# Editing a nanobody against a Priestia helix-turn-helix protein

A tyrosine in a loop is the only aromatic residue at this site on a helix-turn-helix domain-containing protein from Priestia. Nearby isoleucines add to its nonpolar surface, while lysines and acidic residues supply charge. The binder is a nanobody of 118 residues. Every structure and binding outcome described here comes from computation, and none has been measured.

Target sequence: MFTKPRSKFGRFIDKNGYTQKEISDISKLGKNTVTRLCSDQHYRPRGDTLKKIIILLKKIDKSYKADDFFDI

Starting binder: ELQLVESGGGLVQAGGSLTVSCAASGFTISIFVTGWSRQAPGKERELVAYITISGSTNYEDTVKGRFTISRDNAKNTLYLQMNSLKPEDTAMYYCARARNRSLTDFYWGQGTQVTVSG

Backbone model:
């Protein structure tokens, strides 16, 4: 359970009713990476992490893009 | 775009069985709570069954033991197997995807009619 601070991605995940464990399981990202994605608004995911985020977002809604959430 | 398309409804005799299906597109069914609602003439829509992200199932009391919800993740499709059907099961059946974890807001499809004759 997270109250503060929350990134844009963190607030989106909360709004959709997911726990961070569920996100880790769905995305195949590690627990520490998911925590950072949800709490650090300045984190700029790259490489394999970014690919997994894009796959996750498309599972939620095919219209979403990574730049909806991150400054990339 | 998000779509839920129900099929498999029809006329069936009391005591009979029927399976309704829901093809989902625009999202992955297994990462949402999904389910089936029904609405009989003059009645409010009621959630009769749902399946959680982890795969746990829940049923409204009047359908427990008679209805089985399942999903096929490879086909992105939700099913409701209805056995021992009764005339009071007559309704429009809607596939539903939850919009919140409290299960108070849903996306719905167009519905498929199930009619149970006595």
């Amino acid at each position: 359970m997270f109250t503060k601070p929350r990134s844009k991605f963190g607030r989106f995940i909360d709004k959709n009713g997911y726990t961070q464990k569920e996100i880790s399981d769905i995305s195949k990202l590690g627990k520490n990476t998911v925590t950072r994605l949800c709490s650090d608004q300045h984190y700029r995911p790259r490489g394999d992490t970014l690919k997994k985020i894009i796959i996750l977002l498309k599972k939620i809604d095919k219209s979403y893009k990574a730049d909806d959430f991150f400054d990339i | 775009e998000l779509q839920l398309v129900e099929s498999g409804g029809g006329l069936v005799q009391a005591g009979g069985s029927l399976t309704v299906s829901c093809a989902a597109s625009g999202f992955t069914i297994s990462i949402f709570v999904t389910g089936w609602s029904r609405q009989a003439p003059g009645k409010e829509r009621e959630l009769v069954a749902y399946i959680t992200i982890s795969g746990s199932t829940n049923y409204e009391d009047t359908v427990k033991g008679r209805f089985t919800i399942s999903r096929d993740n490879a086909k992105n499709t939700l099913y409701l197997q209805m056995n021992s059907l009764k005339p009071e099961d007559t309704a429009m059946y809607y596939c539903a995807r939850a919009r919140n974890r409290s299960l108070t807001d849903f996306y719905w499809g167009q519905g498929t009619q199930v009619t149970v004759s006595g």

Numbering runs sequentially along each chain and follows no antibody scheme. In the binder's first recognition loop, CDR1, Gly26 and Thr28 form backbone-to-backbone hydrogen bonds with target Lys62 and Lys59, respectively. Binder Ile31 hydrogen-bonds through its backbone to target Tyr18 and rests against target Ile26, Lys59 and Ile60, the last of which also meets binder Phe32. In CDR2, Ile53 lies against target Tyr18. In CDR3, Arg101 hydrogen-bonds to the backbone of target Gly17 and forms a salt bridge with target Glu22. This binder is the first working design, the best so far, against which a variant is judged.

1. The T28N+R101D variant should bind the target far less tightly than the working design. It has no reliably modelled pose, so the reason must be inferred from the old contacts. Aspartate at binder position 101 would remove the salt bridge and bring a like charge toward target Glu22, although T28N may share the blame. Neither edit is kept.

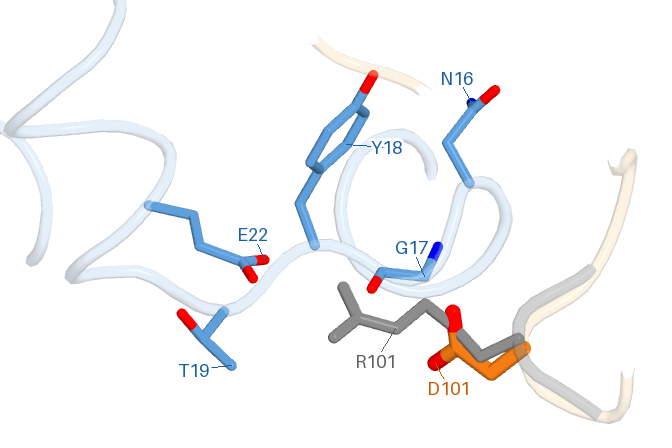
R101D, overlaid on the earlier design's pose, with the old side chain in gray, the new one in orange, and target Gly17, Tyr18 and Glu22 in blue. In every panel, a dashed line is a polar contact in that particular model; the description keeps to bonds found in a majority of the models.

2. Put simply, V33I+R101S is predicted to make this binder stick less tightly. Binder Val33 has no steady contact with the target, whereas Arg101 reaches target Gly17 and Glu22. The variant's placement is uncertain, but a short, neutral serine probably cannot do the arginine's work. The working design stands.

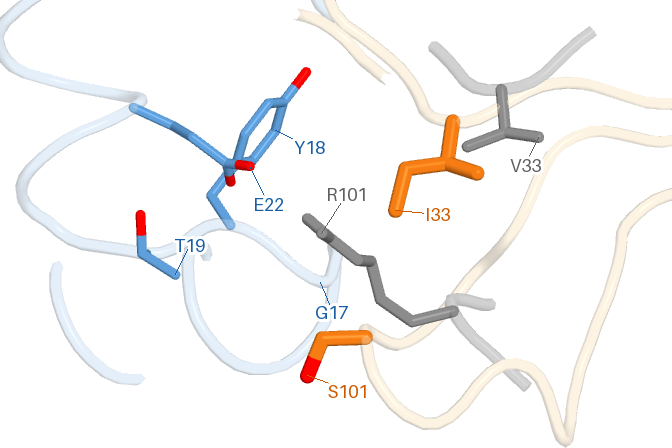
R101S and V33I, shown with target Gly17, Tyr18, Thr19 and Glu22.

3. With F32V+R97F, predicted binding goes down. In the working design, binder Phe32 leans on target Ile60, which binder Arg97 only grazes. The edits shrink one neighbour of that isoleucine and strip the other of its charge and side-chain hydrogen-bond donors. No dependable structure shows which matters more, and the pair is dropped.

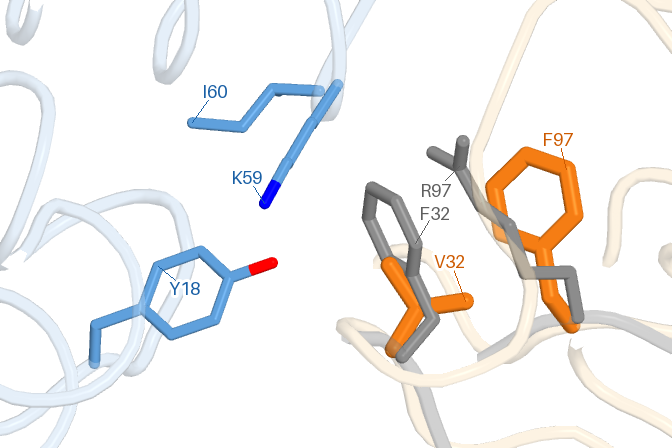
F32V and R97F, overlaid on the earlier design's pose, with target Tyr18, Lys59 and Ile60.

4. F27D+I31L likely gives a far poorer binder than the working design. Binder Phe27 makes only light contact with target Lys59 and Ile60, but an aromatic residue here often supports the shape of CDR1, a role ill suited to aspartate. Leucine also reshapes the nonpolar contact at binder position 31. Without a trustworthy pose, both explanations remain tentative, and neither edit is retained.

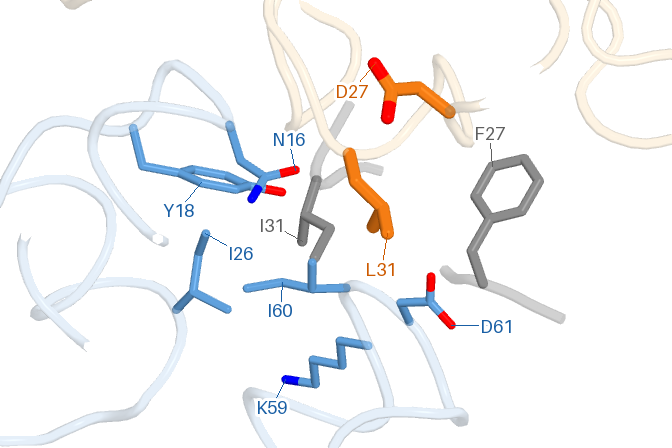
I31L and F27D, with target residues including Tyr18, Ile26, Lys59 and Ile60.

5. The F27L+I31L variant is expected to bind less tightly than the working design. It too lacks a convincing pose and is set aside. Because it differs from the previous variant only at binder position 27, its smaller loss suggests that a nonpolar residue there is better tolerated than an acidic one. The effect of I31L alone remains unknown.

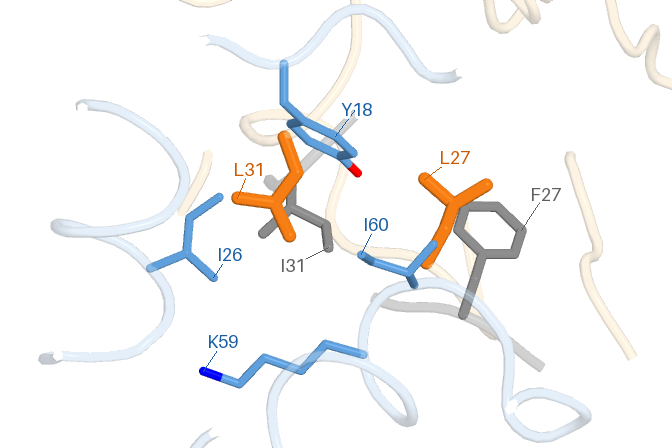
I31L and F27L beside target Tyr18, Ile26, Lys59 and Ile60.

6. In short, T28P+R101S loosens the binder's predicted hold. Proline has no backbone amide hydrogen and restricts the chain's shape, so it could disturb the pairing of binder position 28 with target Lys59. Serine again gives up the charge that complements target Glu22. The new contacts cannot be assigned with confidence, and the working design is unchanged.

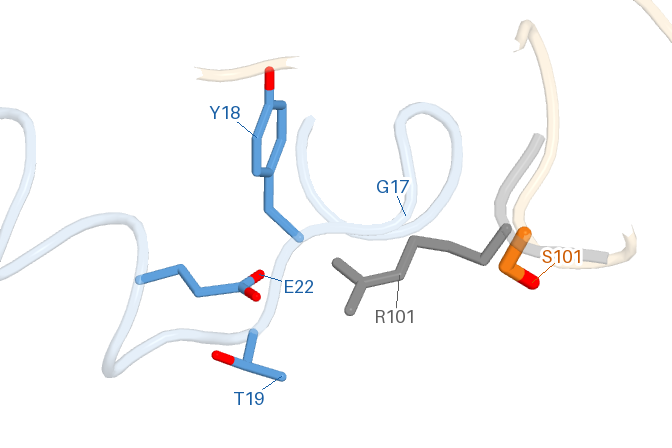
R101S, placed on the earlier design's pose, with target Gly17, Tyr18, Thr19 and Glu22.

7. With G26Q+F32V, computed binding goes up. Binder Gln26 keeps the backbone bond to target Lys62 and adds packing against it. Binder Val32 leaves target Ile60 and just brushes Tyr18. Elsewhere, binder Leu2 now meets target Asp61, and binder Arg97 hydrogen-bonds to the backbone of target Ile60. Removing the ring may let that arginine approach, an option unavailable in variant 3, although neither edit is tested alone. Both enter the working design.

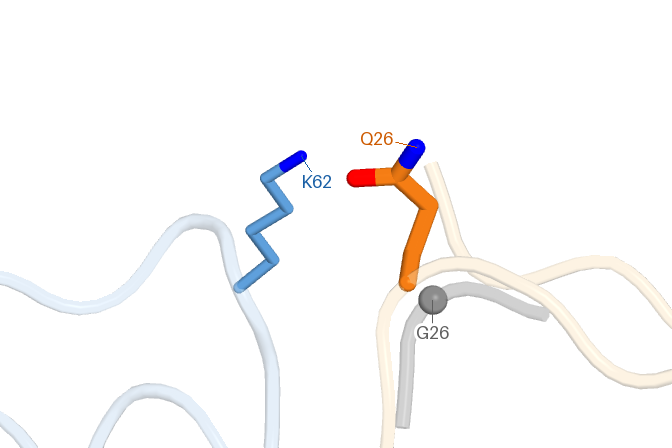
G26Q beside target Lys62.

8. Q26G+T52S likely yields a poorer binder than the new working design. Glycine preserves the backbone bond to target Lys62 but loses the glutamine's packing. Binder position 52 makes no steady target contact as either threonine or serine. The lost packing is the visible difference, yet an indirect effect on CDR2 could also be responsible. The variant is discarded.

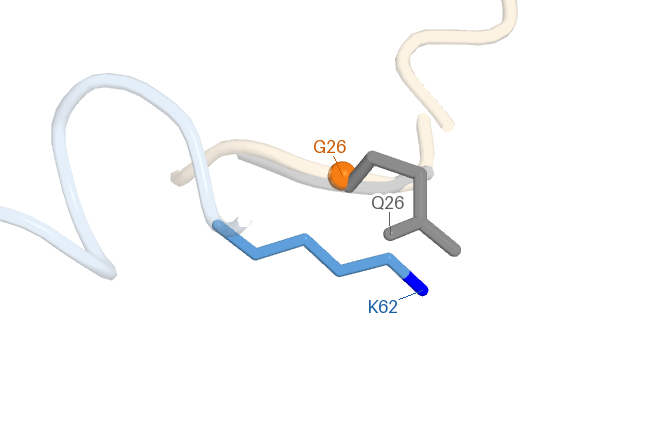
Q26G next to target Lys62.

9. The Q26K+F27L variant should bind far less tightly than the working design. Lysine would put a positive charge beside target Lys62, and leucine removes a binder ring that skims target Lys59, Ile60 and Asp61. Repulsion and a less well supported loop are both plausible, but there is no reliable pose to distinguish them. Neither edit is kept.

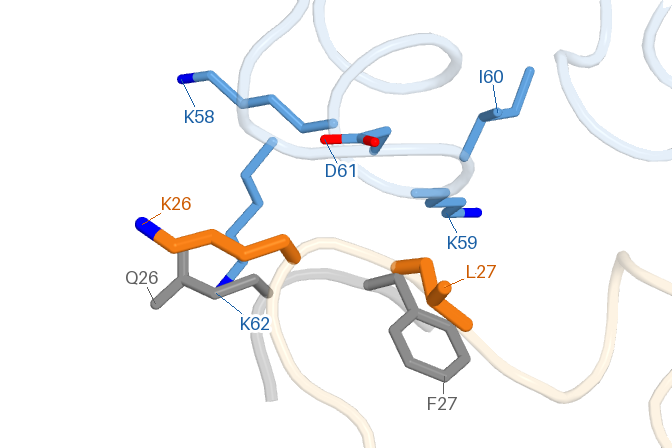
Q26K and F27L, with the target stretch from Lys58 to Lys62.

10. Put simply, T28N+R101S is modelled to make the binder stick much less tightly. Its position on the target becomes uncertain. Asparagine replaces a threonine that lies against target Lys59, and serine cannot form the salt bridge to target Glu22. Read alongside variant 1, this suggests that a large loss does not require a negative charge at binder position 101. The working design stands.

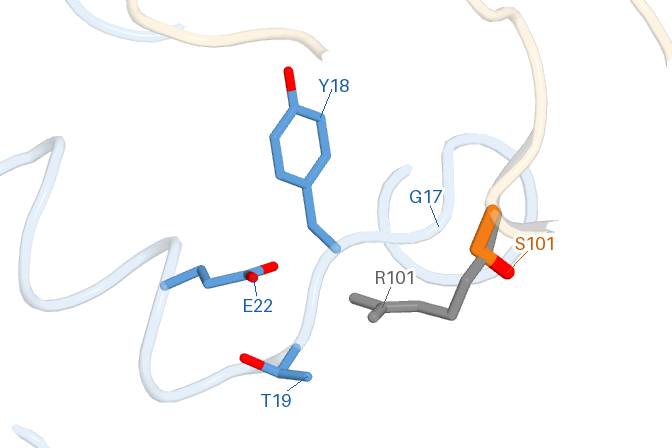
R101S, superimposed on the earlier design's pose, near target Gly17, Tyr18, Thr19 and Glu22.

11. With T28V+I53V, predicted binding falls. Binder Val28, similar in shape to threonine, retains both the backbone bond and the packing with target Lys59. Binder Val53, one carbon smaller than isoleucine, no longer holds steady contact with target Tyr18. The shortened CDR2 side chain is therefore the likelier cause, and the pair is not adopted.

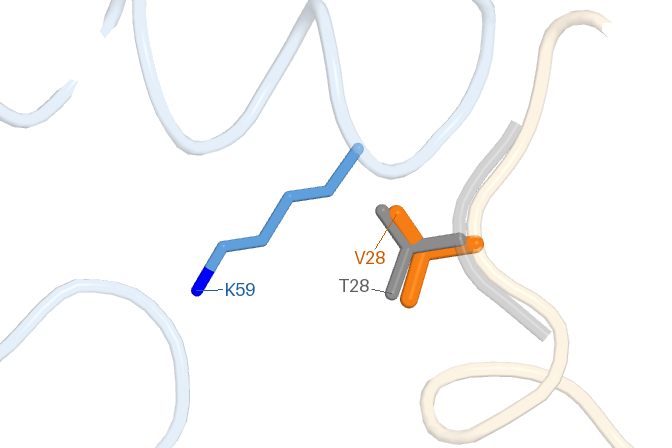
T28V beside target Lys59.

12. F27W+V33T likely makes a better binder than the working design. Binder Trp27 touches target Lys59, Ile60 and Asp61 lightly, as phenylalanine does, and extends that glancing contact to Lys58. Binder position 33 has no steady target contact before or after. These contacts do little to explain the gain, which may come from better support of CDR1. Both edits are carried forward.

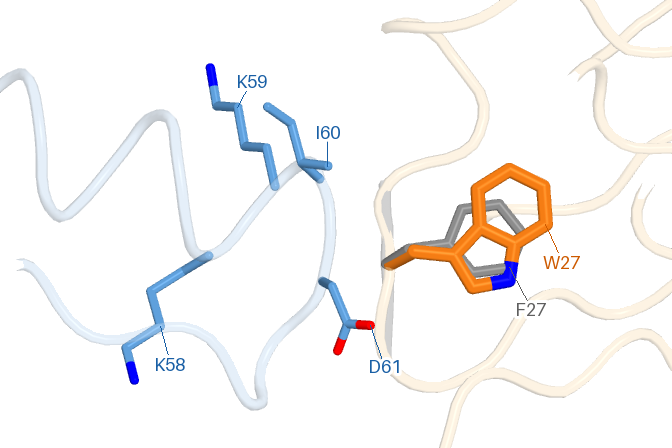
F27W, with target Lys58, Lys59, Ile60 and Asp61.

13. The T28S+R101Y variant is expected to bind far less tightly than the working design. Tyrosine is large and can donate a hydrogen bond, but it offers target Glu22 no positive charge. Serine removes a methyl group from the binder residue next to target Lys59. No dependable pose emerges to test either explanation, and both edits are dropped.

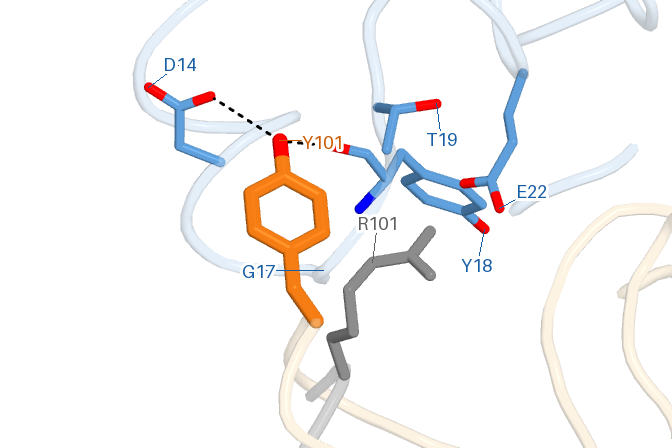
R101Y, with target Asp14, Gly17, Tyr18, Thr19 and Glu22.

14. In short, Q26G+I31V tightens the binder's predicted hold. Binder Val31 keeps the backbone bond to target Tyr18 and still nestles against target Ile26, Lys59 and Ile60. Binder Gly26 gives up packing against target Lys62 while keeping the backbone bond. Since Q26G also appears in the unsuccessful variant 8, a better fit for valine is a reasonable inference, though the contacts do not demonstrate it. Both edits join the working design.

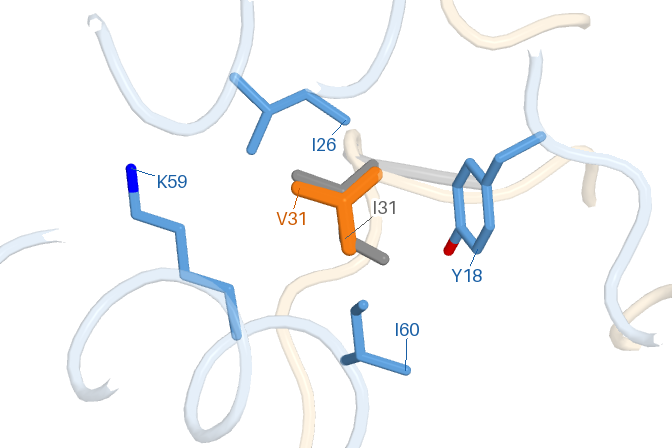
I31V among target Tyr18, Ile26, Lys59 and Ile60.

15. With V31I+V32F, computed binding drops sharply. Binder Ile31 has the same partners as valine, and binder Phe32 regains target Ile60, but binder Ile53 loses a contact with target Glu22 that the working design has acquired. The two larger side chains may shift how the loops sit on the target, so a restored nonpolar contact need not be a net benefit. Both valines stay.

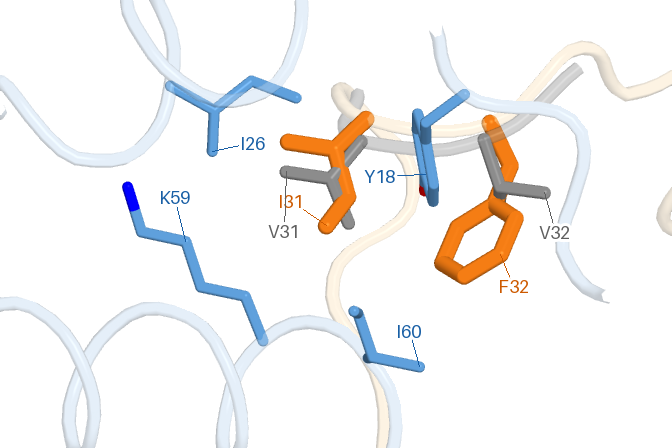
V31I and V32F, with target Tyr18, Ile26, Lys59 and Ile60.

16. G26E+V31A likely produces a poorer binder than the working design. Binder Glu26 packs against target Lys62, though no salt bridge appears. Binder Ala31 keeps its bond to target Tyr18 and its contact with Lys59, but falls short of target Ile26 and Ile60. Binder Ile53 picks up contact with target Ile26, apparently without making up the difference. Alanine is probably too small, and the variant is set aside.

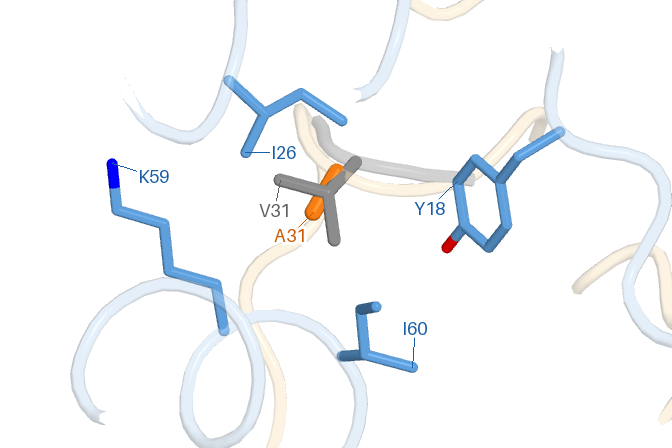
V31A, with target Tyr18, Ile26, Lys59 and Ile60.

17. The R97F+R101S variant should bind far less tightly than the working design. The edits remove the CDR3 side chains that hydrogen-bond to the target backbone at Ile60 and Gly17, along with the salt bridge to target Glu22. The variant cannot be placed with confidence, which is consistent with losing these polar anchors. Both arginines are retained.

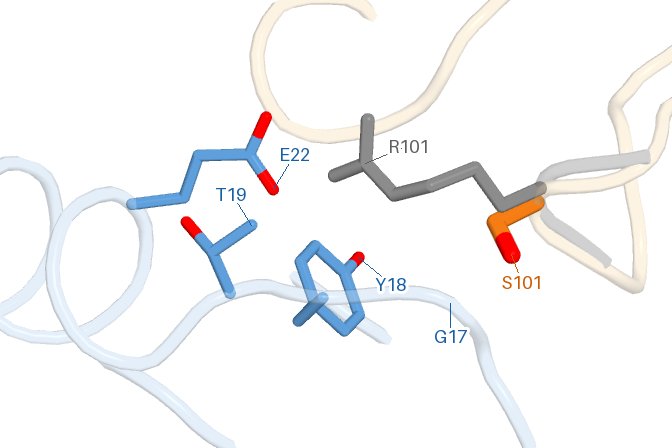
R101S, laid over the earlier design's pose, with target Gly17, Tyr18, Thr19 and Glu22.

18. Put simply, G26Y+I53A is predicted to make this binder stick much less tightly. Binder Tyr26 keeps the backbone bond to target Lys62 and adds packing, while binder Ala53 loses the isoleucine's contacts with target Tyr18 and Glu22. As in variant 11, the loss accompanies a shorter side chain at position 53, which points to a need for reach without proving it. Neither edit is kept.

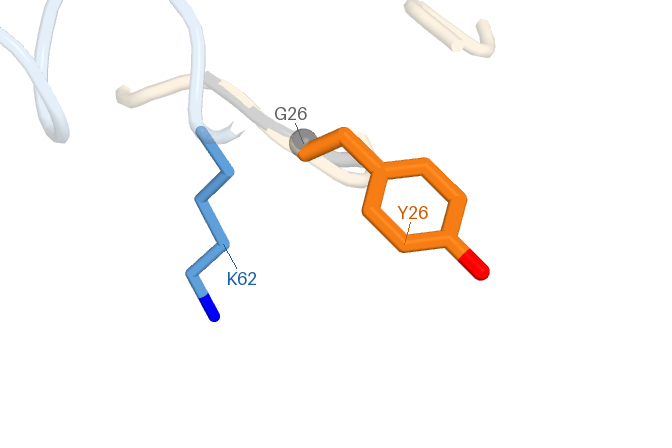
G26Y beside target Lys62.

The best design overall is variant 14, which differs from the start by F27W+I31V+F32V+V33T. It is predicted to bind far better than the starting binder, and its interface is modelled with confidence.

Final binder: ELQLVESGGGLVQAGGSLTVSCAASGWTISVVTTGWSRQAPGKERELVAYITISGSTNYEDTVKGRFTISRDNAKNTLYLQMNSLKPEDTAMYYCARARNRSLTDFYWGQGTQVTVSG

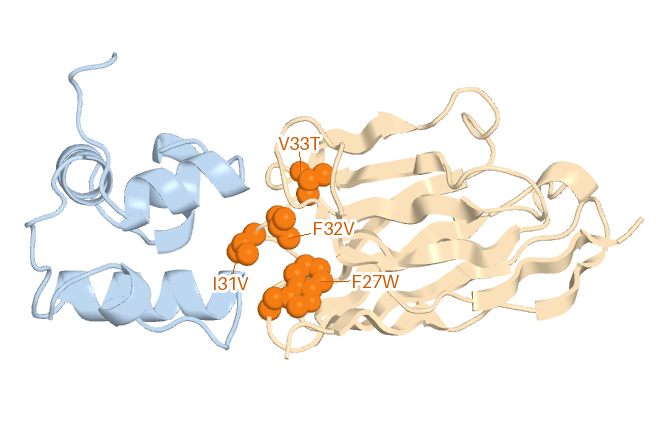
The whole final complex, with the target in pale blue, the binder in pale orange and the side chains that differ from the start as orange spheres.

Against this target, the predictions favor a CDR1 whose backbone pairs with target Lys62 and Lys59 through binder positions 26 and 28. Glycine and threonine serve there, and extra packing from position 26 is no dependable benefit. Binder position 31 appears to suit a compact, branched valine, which covers target Ile26, Lys59 and Ile60 while its backbone bonds to Tyr18. Tryptophan at binder position 27, valine at 32 and threonine at 33 accompany the predicted gains despite little direct contact, though each arrives with a partner edit and none earns sole credit.

Beyond CDR1, the predictions favor a nonpolar side chain with isoleucine's reach at binder position 53, against target Tyr18 and Glu22. They also favor arginines at binder positions 97 and 101, the first bonding to the backbone of target Ile60 and the second engaging target Gly17 and Glu22. They weigh against replacing either arginine, shortening position 53, removing the aromatic ring at 27, cutting position 31 down to alanine, or restoring the bulkier pair at 31 and 32.